# Reshaping a minibinder against an actinomycete protein

The target was a ferric siderophore reductase C-terminal domain-containing protein from Actinomycetes.

Target sequence: MTDGTSPVWTPLPHGPRWQLTEGDPPASEAGRWLAADRLADPAGEELSTLLERERTSSGHRTGHATALTLMAVYAGWVTAAAVLHWALYDEVPDLRSGNVLVRPAAHGIGGVRVRRARLLVPRAGEDSVRLLHRTVLDGHLLPIADALHRRTRAGARQLSGGIAHGCATALCAYGAEVDLLAARWRQFVDTAPGGLAALGEVARVRRAPDGPERLVYLRNTCCLYYTSAEAVRCASCCLTGREDRLRAYARPE

Starting binder: MVLKELLSKEGIEILKKELPGFTEEEIRQDVRDVYALMSHFHGFRRSFAAGLEFIIEVMRDLK

Predicted complex (target, then binder):
């Protein structure tokens, strides 16, 4: 069941969670979805909804800690399909915020929809990675980071660190094509606006000596999640030494 | 680990009851996919009960 899917883009080789859904939600559910372009308004109720959900679900002590965690989670959920489409197939789905609806969930974003399913076409002289930056960074995530900065006083660099972490999430989670995806991440981050290259790195680990490598993300900026009610550092946390993070990522599930 | 608990006999039995529109294999696949997406973040991984609630919430919206 792929409501709203079309032959516009190459299907991702994963289950329905990774696929983009086209179309407005049923009218009975419309109130449960937020227009993503409304999140760029620092005073908007849509941004308040996401911030309150993150605060209550994680027990953050401050607004800026809430914003830092929210930014990373939002970026990961919203960009997962687009980053994989680009990395695997050189396709850039239209994920500009004006074309996106998101559904809040207790722990992040429970759903992402596009209003219209279409692939964007590079301008003359533009390669696919610059098109992706213009689409998901300039056209979606960076304006939201600015709104969160203005709304909550969360540091701009730390918010950008969350964007970088979120954009790397799908590549790290994919579980195959490790050499290709590592190279595509370098391509993505090296020319990205927002200075994302300096904010973290993708590394390789193995859970078993003879097992496959997997990609993991190591942040250079803190999301302040350790100040929440859970009071633990995330696996990517820059406050944890690099080798300790790699050991933690290498542990069996 | 929460993933092991969600994919256990007990976890799958609960999820099948709460998600009657899905086959067991569809449930197992989406549990793995959601876990993979969230594995670099927090919250979802803290407890079996929280993991069940989140999976149920996000899977109901797939159909």
């Amino acid at each position: 069941m792929t409501d709203g899917t079309s032959p516009v883009w190459t299907p991702l080789p994963h289950g329905p969670r990774w696929q983009l859904t086209e179309g407005d939600p049923p009218a009975s559910e419309a109130g449960r979805w937020l227009a993503a372009d409304r999140l760029a308004d620092p005073a908007g109720e849509e941004l308040s909804t996401l911030l309150e959900r993150e605060r209550t679900s994680s027990g953050h002590r401050t607004g800026h800690a809430t914003a830092l965690t929210l930014m990373a989670v939002y970026a990961g959920w919203v960009t997962a399909a687009a980053v994989l489409h680009w990395a695997l197939y050189d396709e850039v789905p239209d994920l500009r915020s004006g074309n996106v609806l998101v559904r809040p969930a207790a722990h992040g974003i429970g759903g992402v929809r596009v209003r219209r399913a279409r692939l964007l076409v590079p301008r003359a002289g533009e390669d696919s990675v610059r098109l992706l930056h213009r689409t998901v960074l300039d056209g979606h995530l960076l304006p939201i980071a600015d709104a969160l900065h203005r709304r909550t006083r969360a540091g701009a660099r730390q918010l950008s660190g969350g964007i970088a972490h979120g954009c790397a999430t799908a590549l790290c989670a994919y579980g195959a094509e490790v050499d290709l995806l590592a190279a595509r991440w370098r391509q993505f981050v090296d020319t990205a606006p927002g200075g994302l290259a300096a904010l973290g790195e993708v590394a390789r680990v193995r859970r078993a000596p003879d097992g496959p490598e997997r990609l993991v993300y190591l942040r250079n900026t803190c999301c302040l999640y350790y100040t929440s009610a859970e009071a633990v550092r995330c696996a990517s946390c820059c406050l944890t030494g690099r080798e300790d993070r790699l050991r933690a990522y290498a542990r069996p599930e | 680990m929460v993933l092991k608990e969600l994919l256990s006999k007990e976890g799958i039995e609960i999820l099948k009851k709460e998600l009657p529109g899905f086959t067991e294999e569809e449930i197992r696949q989406d549990v793995r996919d959601v876990y993979a997406l969230m594995s670099h973040f927090h919250g979802f991984r803290r407890s079996f009960a929280a993991g069940l609630e989140f999976i149920i919430e996000v899977m109901r919206d797939l159909k």

All structures here were computed, so every effect on binding is a prediction, not a measurement.

## The binder's loop and its flanking helices

The first mutant changed F to Y at position 44, and the modelled interaction stayed about the same. In the binder's loop, F44 had no lasting contact with the target, and Y44 only grazed target Y225 and E230. The starting design remained the reference, the design to build on and compare against.

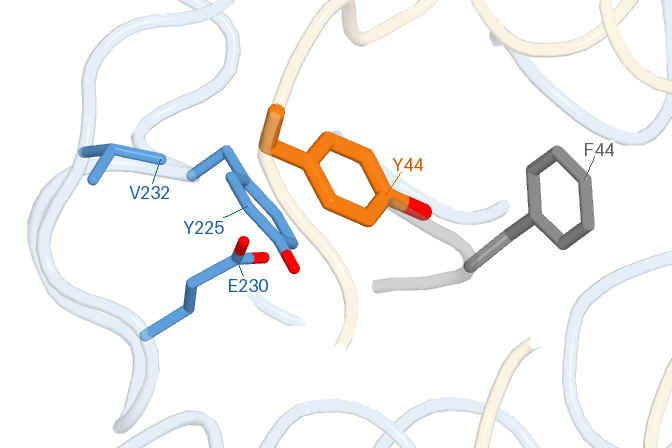
F to Y at position 44, with the old binder laid onto the new pose, the old side chain gray, the new one orange, and target Y225, E230 and V232 blue. Dashes in these pictures mark polar contacts in a single prediction; only those that persist from model to model count as bonds in the text.

Next came V to Q at position 58 and D to Q at position 61, both in helix 4. The modelled interaction got weaker. Binder Q58 kept its backbone hydrogen bond to target R17, left target G110 for W77, and added hydrogen bonds to target R17 and the H107 backbone. Neutral Q61, however, gave up the binder's salt bridges to target R32 and R103, a loss the new bonds may not have repaid.

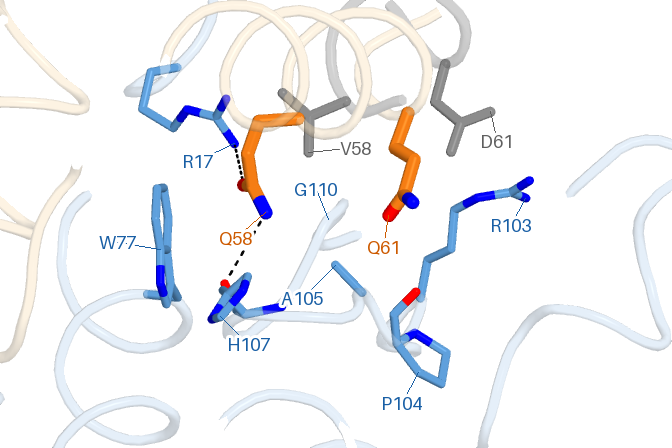
V to Q at position 58 and D to Q at position 61, with target R17, W77, R103 and H107.

With H to Q at position 40, in helix 3, the modelled interaction got stronger. Binder H40 had rested against target C172, whereas Q40 lay against target T169 and hydrogen-bonded through its own backbone to target H165. Binder M38 also reached target V73, so the flexible glutamine perhaps let the helix settle better. This mutant became the reference.

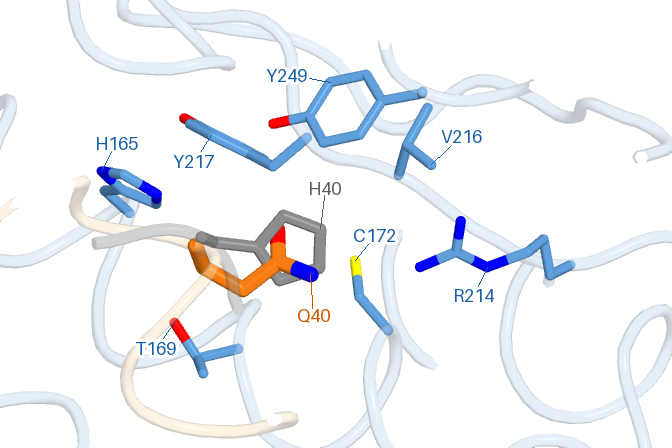
H to Q at position 40, with target H165, T169 and C172.

## The helix faces near target R17 and W77

Another mutant combined D to L at position 30, F to Y at position 54 and L to P at position 62. The modelled interaction became much weaker, and the binder could not be placed reliably. In the reference, binder D30 formed a salt bridge with target R17, binder F54 met target A106 and H107, and binder L62 met target P16 and R17. Losing the charge or putting proline into helix 4 could each have hurt.

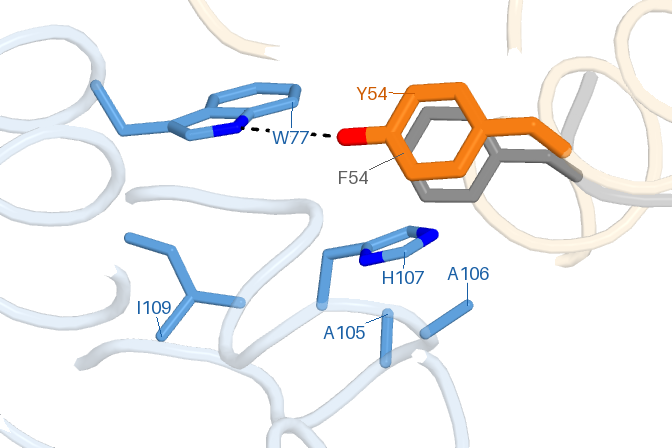
F to Y at position 54, with target W77, A106 and H107.

L to V at position 37, together with L to V at position 62, made the modelled interaction weaker. Binder V37 still met target W77 and T169, and added W18. But where binder L62 had leaned on target P16 and R17, the shorter valine only brushed R17. Lost reach was a plausible cause, as was valine's poorer fit to helices.

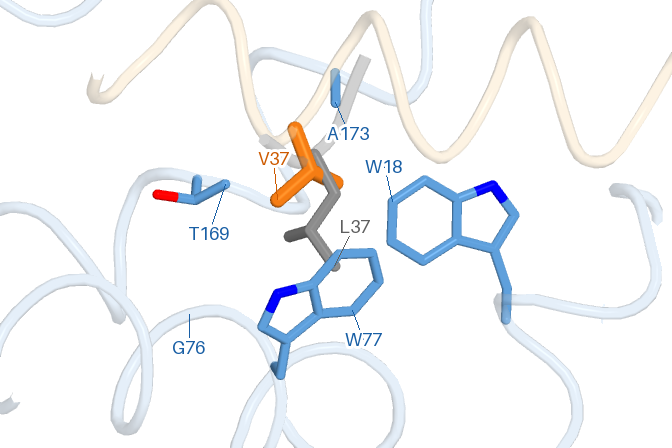
L to V at position 37, with target W18, W77 and T169.

Then came M to Q at position 38 and R to L at position 45. This pair left the modelled interaction far weaker, with no dependable arrangement of the complex. Binder M38 had nestled against target V73, W77 and H107, a largely nonpolar patch that might suit an amide poorly. Binder R45 had hydrogen-bonded to the backbone of target S57, something a leucine side chain cannot do.

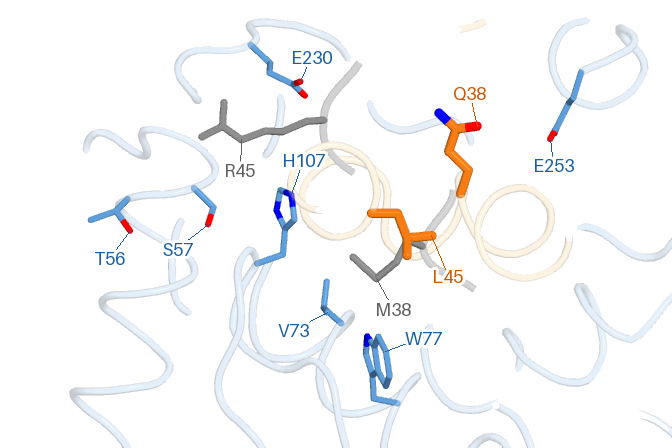
M to Q at position 38 and R to L at position 45, laid onto the earlier design's pose, with target S57, V73, W77 and H107.

When D to L at position 30 was joined by V to Y at position 34 and D to Q at position 61, the modelled interaction got much weaker. Where the binder sat was again uncertain. The mutations removed the acidic partners of target R17 and R103, and put a large ring where binder V34 had touched target R17. Their separate effects could not be told apart.

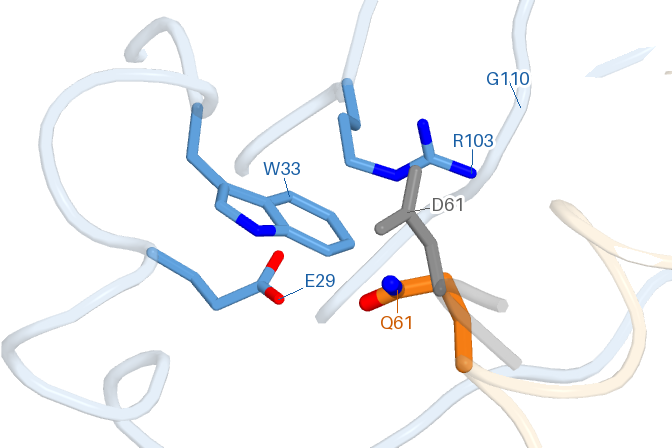
D to Q at position 61, with target E29, W33, R103 and G110.

The next mutant carried L to W at position 37 and E to I at position 57, and its modelled interaction was much weaker. Binder W37 added target W18, G76 and A170 to leucine's partners, but the whole binder shifted, and its D30 and D33 no longer lay against target R17. Binder I57 lost glutamate's salt bridge to target R53 and its hydrogen bond to the target A106 backbone. Tryptophan may have been too bulky, or those polar links too valuable. The reference still carried only the mutation at position 40.

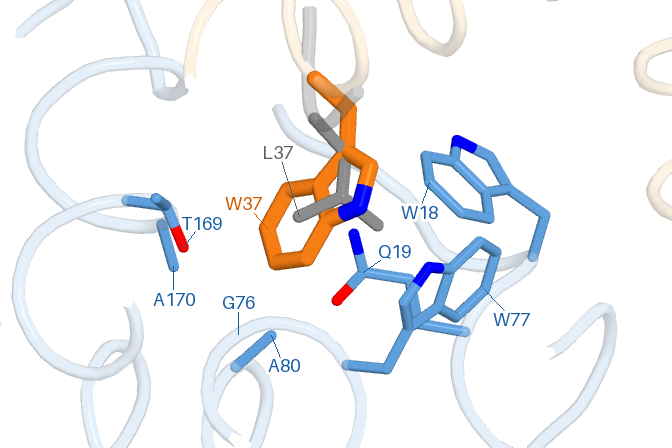
L to W at position 37, with target W18, G76, W77, T169 and A170.

## The loop and helix 4

F to Q at position 41, R to P at position 45 and D to I at position 61 arrived together, and the modelled interaction grew stronger. Binder F41 had lain against target A72, V73, H165, G166 and T169. Glutamine stayed in that pocket and hydrogen-bonded to target T169 and the A72 backbone, which a phenyl ring cannot do.

Binder P45 touched target H107, replacing arginine's bond to target S57. Binder I61 traded the salt bridge with target R103 for nonpolar contact with target W33, R103 and G110, suggesting that charge was dispensable there. No mutation could take the credit alone, and all three entered the reference.

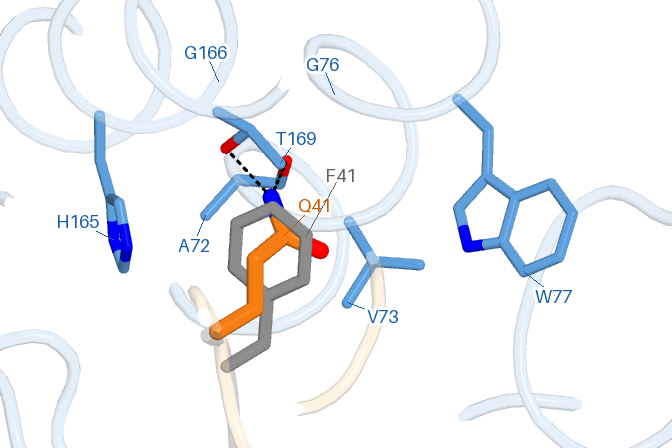
F to Q at position 41, with target A72, V73, H165 and T169.

After H to P at position 42 and I to T at position 61, the modelled interaction was far weaker. Binder P42 kept target T69 and Y225, lost C234, and spread onto target A72, V73, H165 and C223. Its neighbour Q41 lost the hydrogen bonds to target A72 and T169 and bonded to W77 instead, so proline may have distorted the loop. Binder T61 gained a hydrogen bond to the target G110 backbone but let go of target W33.

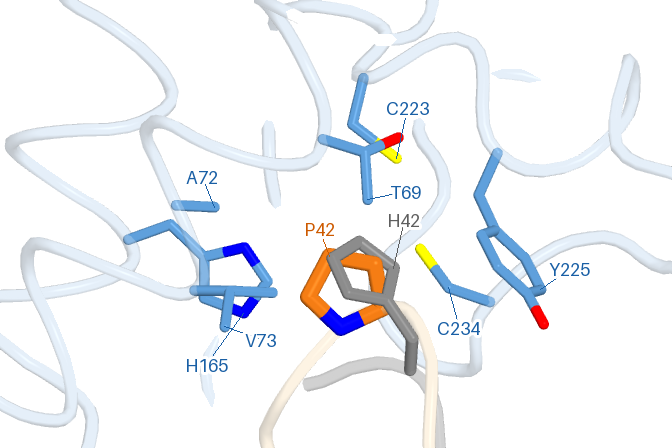
H to P at position 42, with target T69, A72, H165, Y225 and C234.

Pairing D to Y at position 30 with E to Q at position 57 made the modelled interaction much weaker, and no trustworthy placement emerged. Binder D30 had paired with target R17, while binder E57 had touched target A105 and bonded to the A106 backbone. Every mutant lacking D30 fared this way, which pointed to its salt bridge, although each also carried other mutations.

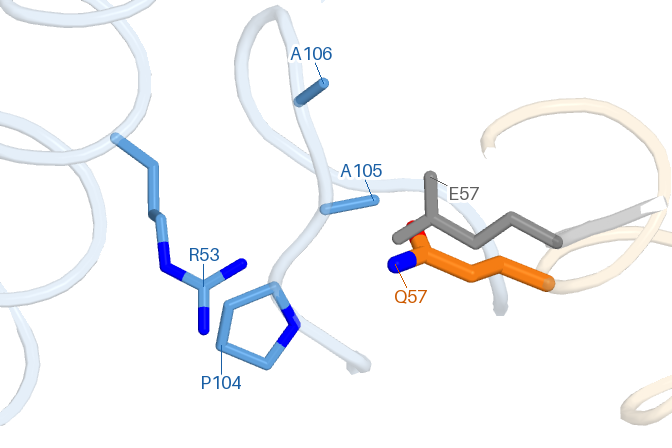
E to Q at position 57, with target R53, A105 and A106.

## The surface around target W77 and T169

L to F at position 37 came with A to K at position 50, and the modelled interaction got stronger. Binder F37 kept leucine's contacts with target W18, W77 and T169 and added G76. A flat ring plausibly suited this site, between tryptophans and over a glycine. Binder A50 had no consistent partner, and K50 only skimmed target E230. Both mutations joined the reference.

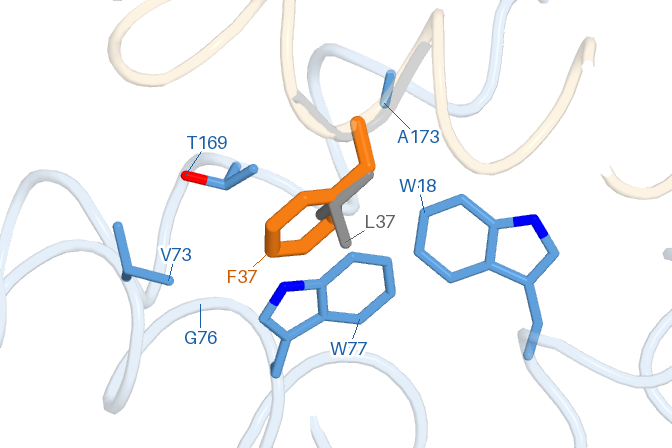
L to F at position 37, with target W18, G76, W77 and T169.

With F to L at position 37 and P to Q at position 45, the modelled interaction became weaker. Binder L37 no longer reached target G76, while position 45 merely swapped a glancing touch on target H107 for one on target V232. The missing ring seemed the likelier cause.

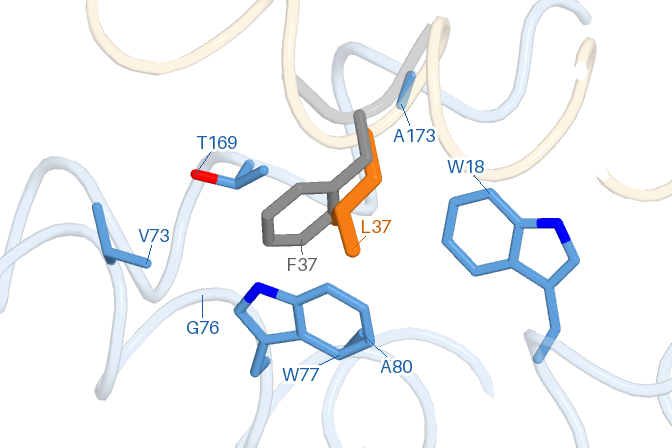
F to L at position 37, with target W18, G76, W77 and T169.

Q to F at position 41 and I to D at position 61 restored two starting residues, and the modelled interaction got much weaker. Binder F41 filled its old pocket without glutamine's hydrogen bonds to target T169 and the A72 and V73 backbones. Binder D61 regained the salt bridge to target R103, but lost target G110 and sat near the like charge of target E29. At least one of these two positions therefore appeared to matter greatly.

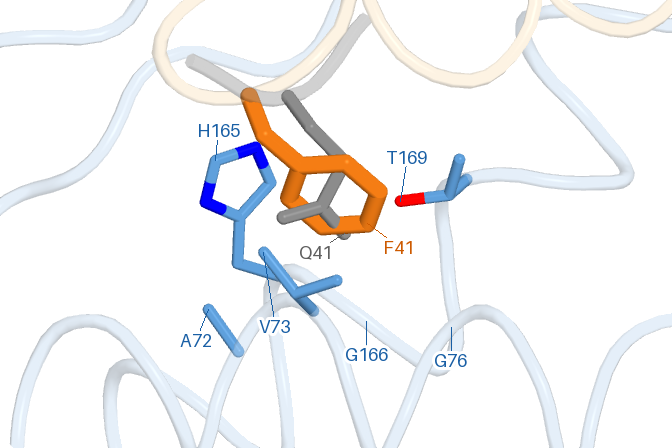
Q to F at position 41, with target A72, V73, H165, G166 and T169.

On its own, F to L at position 37 made the modelled interaction weaker. Leucine kept target W18 but slid from target G76, W77 and T169 toward A170 and A173. Binder Q40 and Q41 also lost hydrogen bonds to the backbones of target L215 and V73, respectively. Because binder K50 stayed in place, this mutant isolated a predicted benefit of phenylalanine, and the reference kept it.

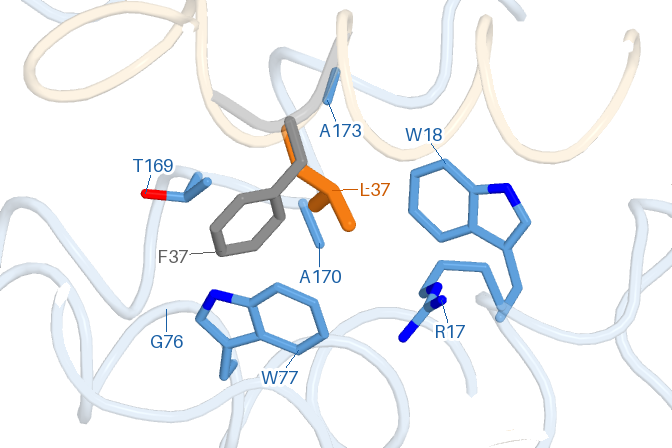
F to L at position 37, with target W18, W77, T169, A170 and A173.

## The interface as a whole

The best design carried binder F37, Q40, Q41, P45, K50 and I61. Its interface was predicted with confidence, and its modelled interaction was much stronger than at the start.

Final binder: MVLKELLSKEGIEILKKELPGFTEEEIRQDVRDVYAFMSQQHGFPRSFAKGLEFIIEVMRILK

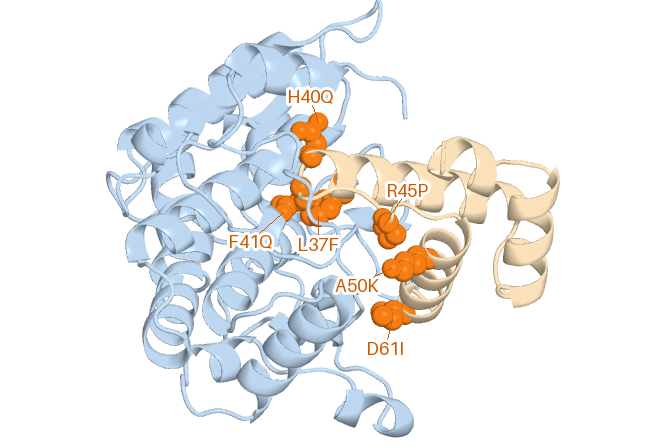
The final complex, with the target pale blue, the binder pale orange and the side chains that differ from the start as orange spheres.

So what did this target want from a binder? The predictions most clearly favored phenylalanine at position 37, against target W18, G76, W77 and T169, and glutamine at position 40, near target H165. As a pair, they favored a hydrogen-bonding glutamine at position 41 and a nonpolar isoleucine at position 61, beside target W33. Binder positions 44, 45 and 50 showed no clear preference of their own.

With less certainty, because the mutations came in groups, the predictions favored keeping the binder's acidic D30 and E57 opposite target R17 and R53, its H42 in the loop, and its nonpolar M38, V58 and L62. On the same evidence, they favored avoiding tryptophan at position 37, proline at positions 42 and 62, and the loss of either of those acidic side chains.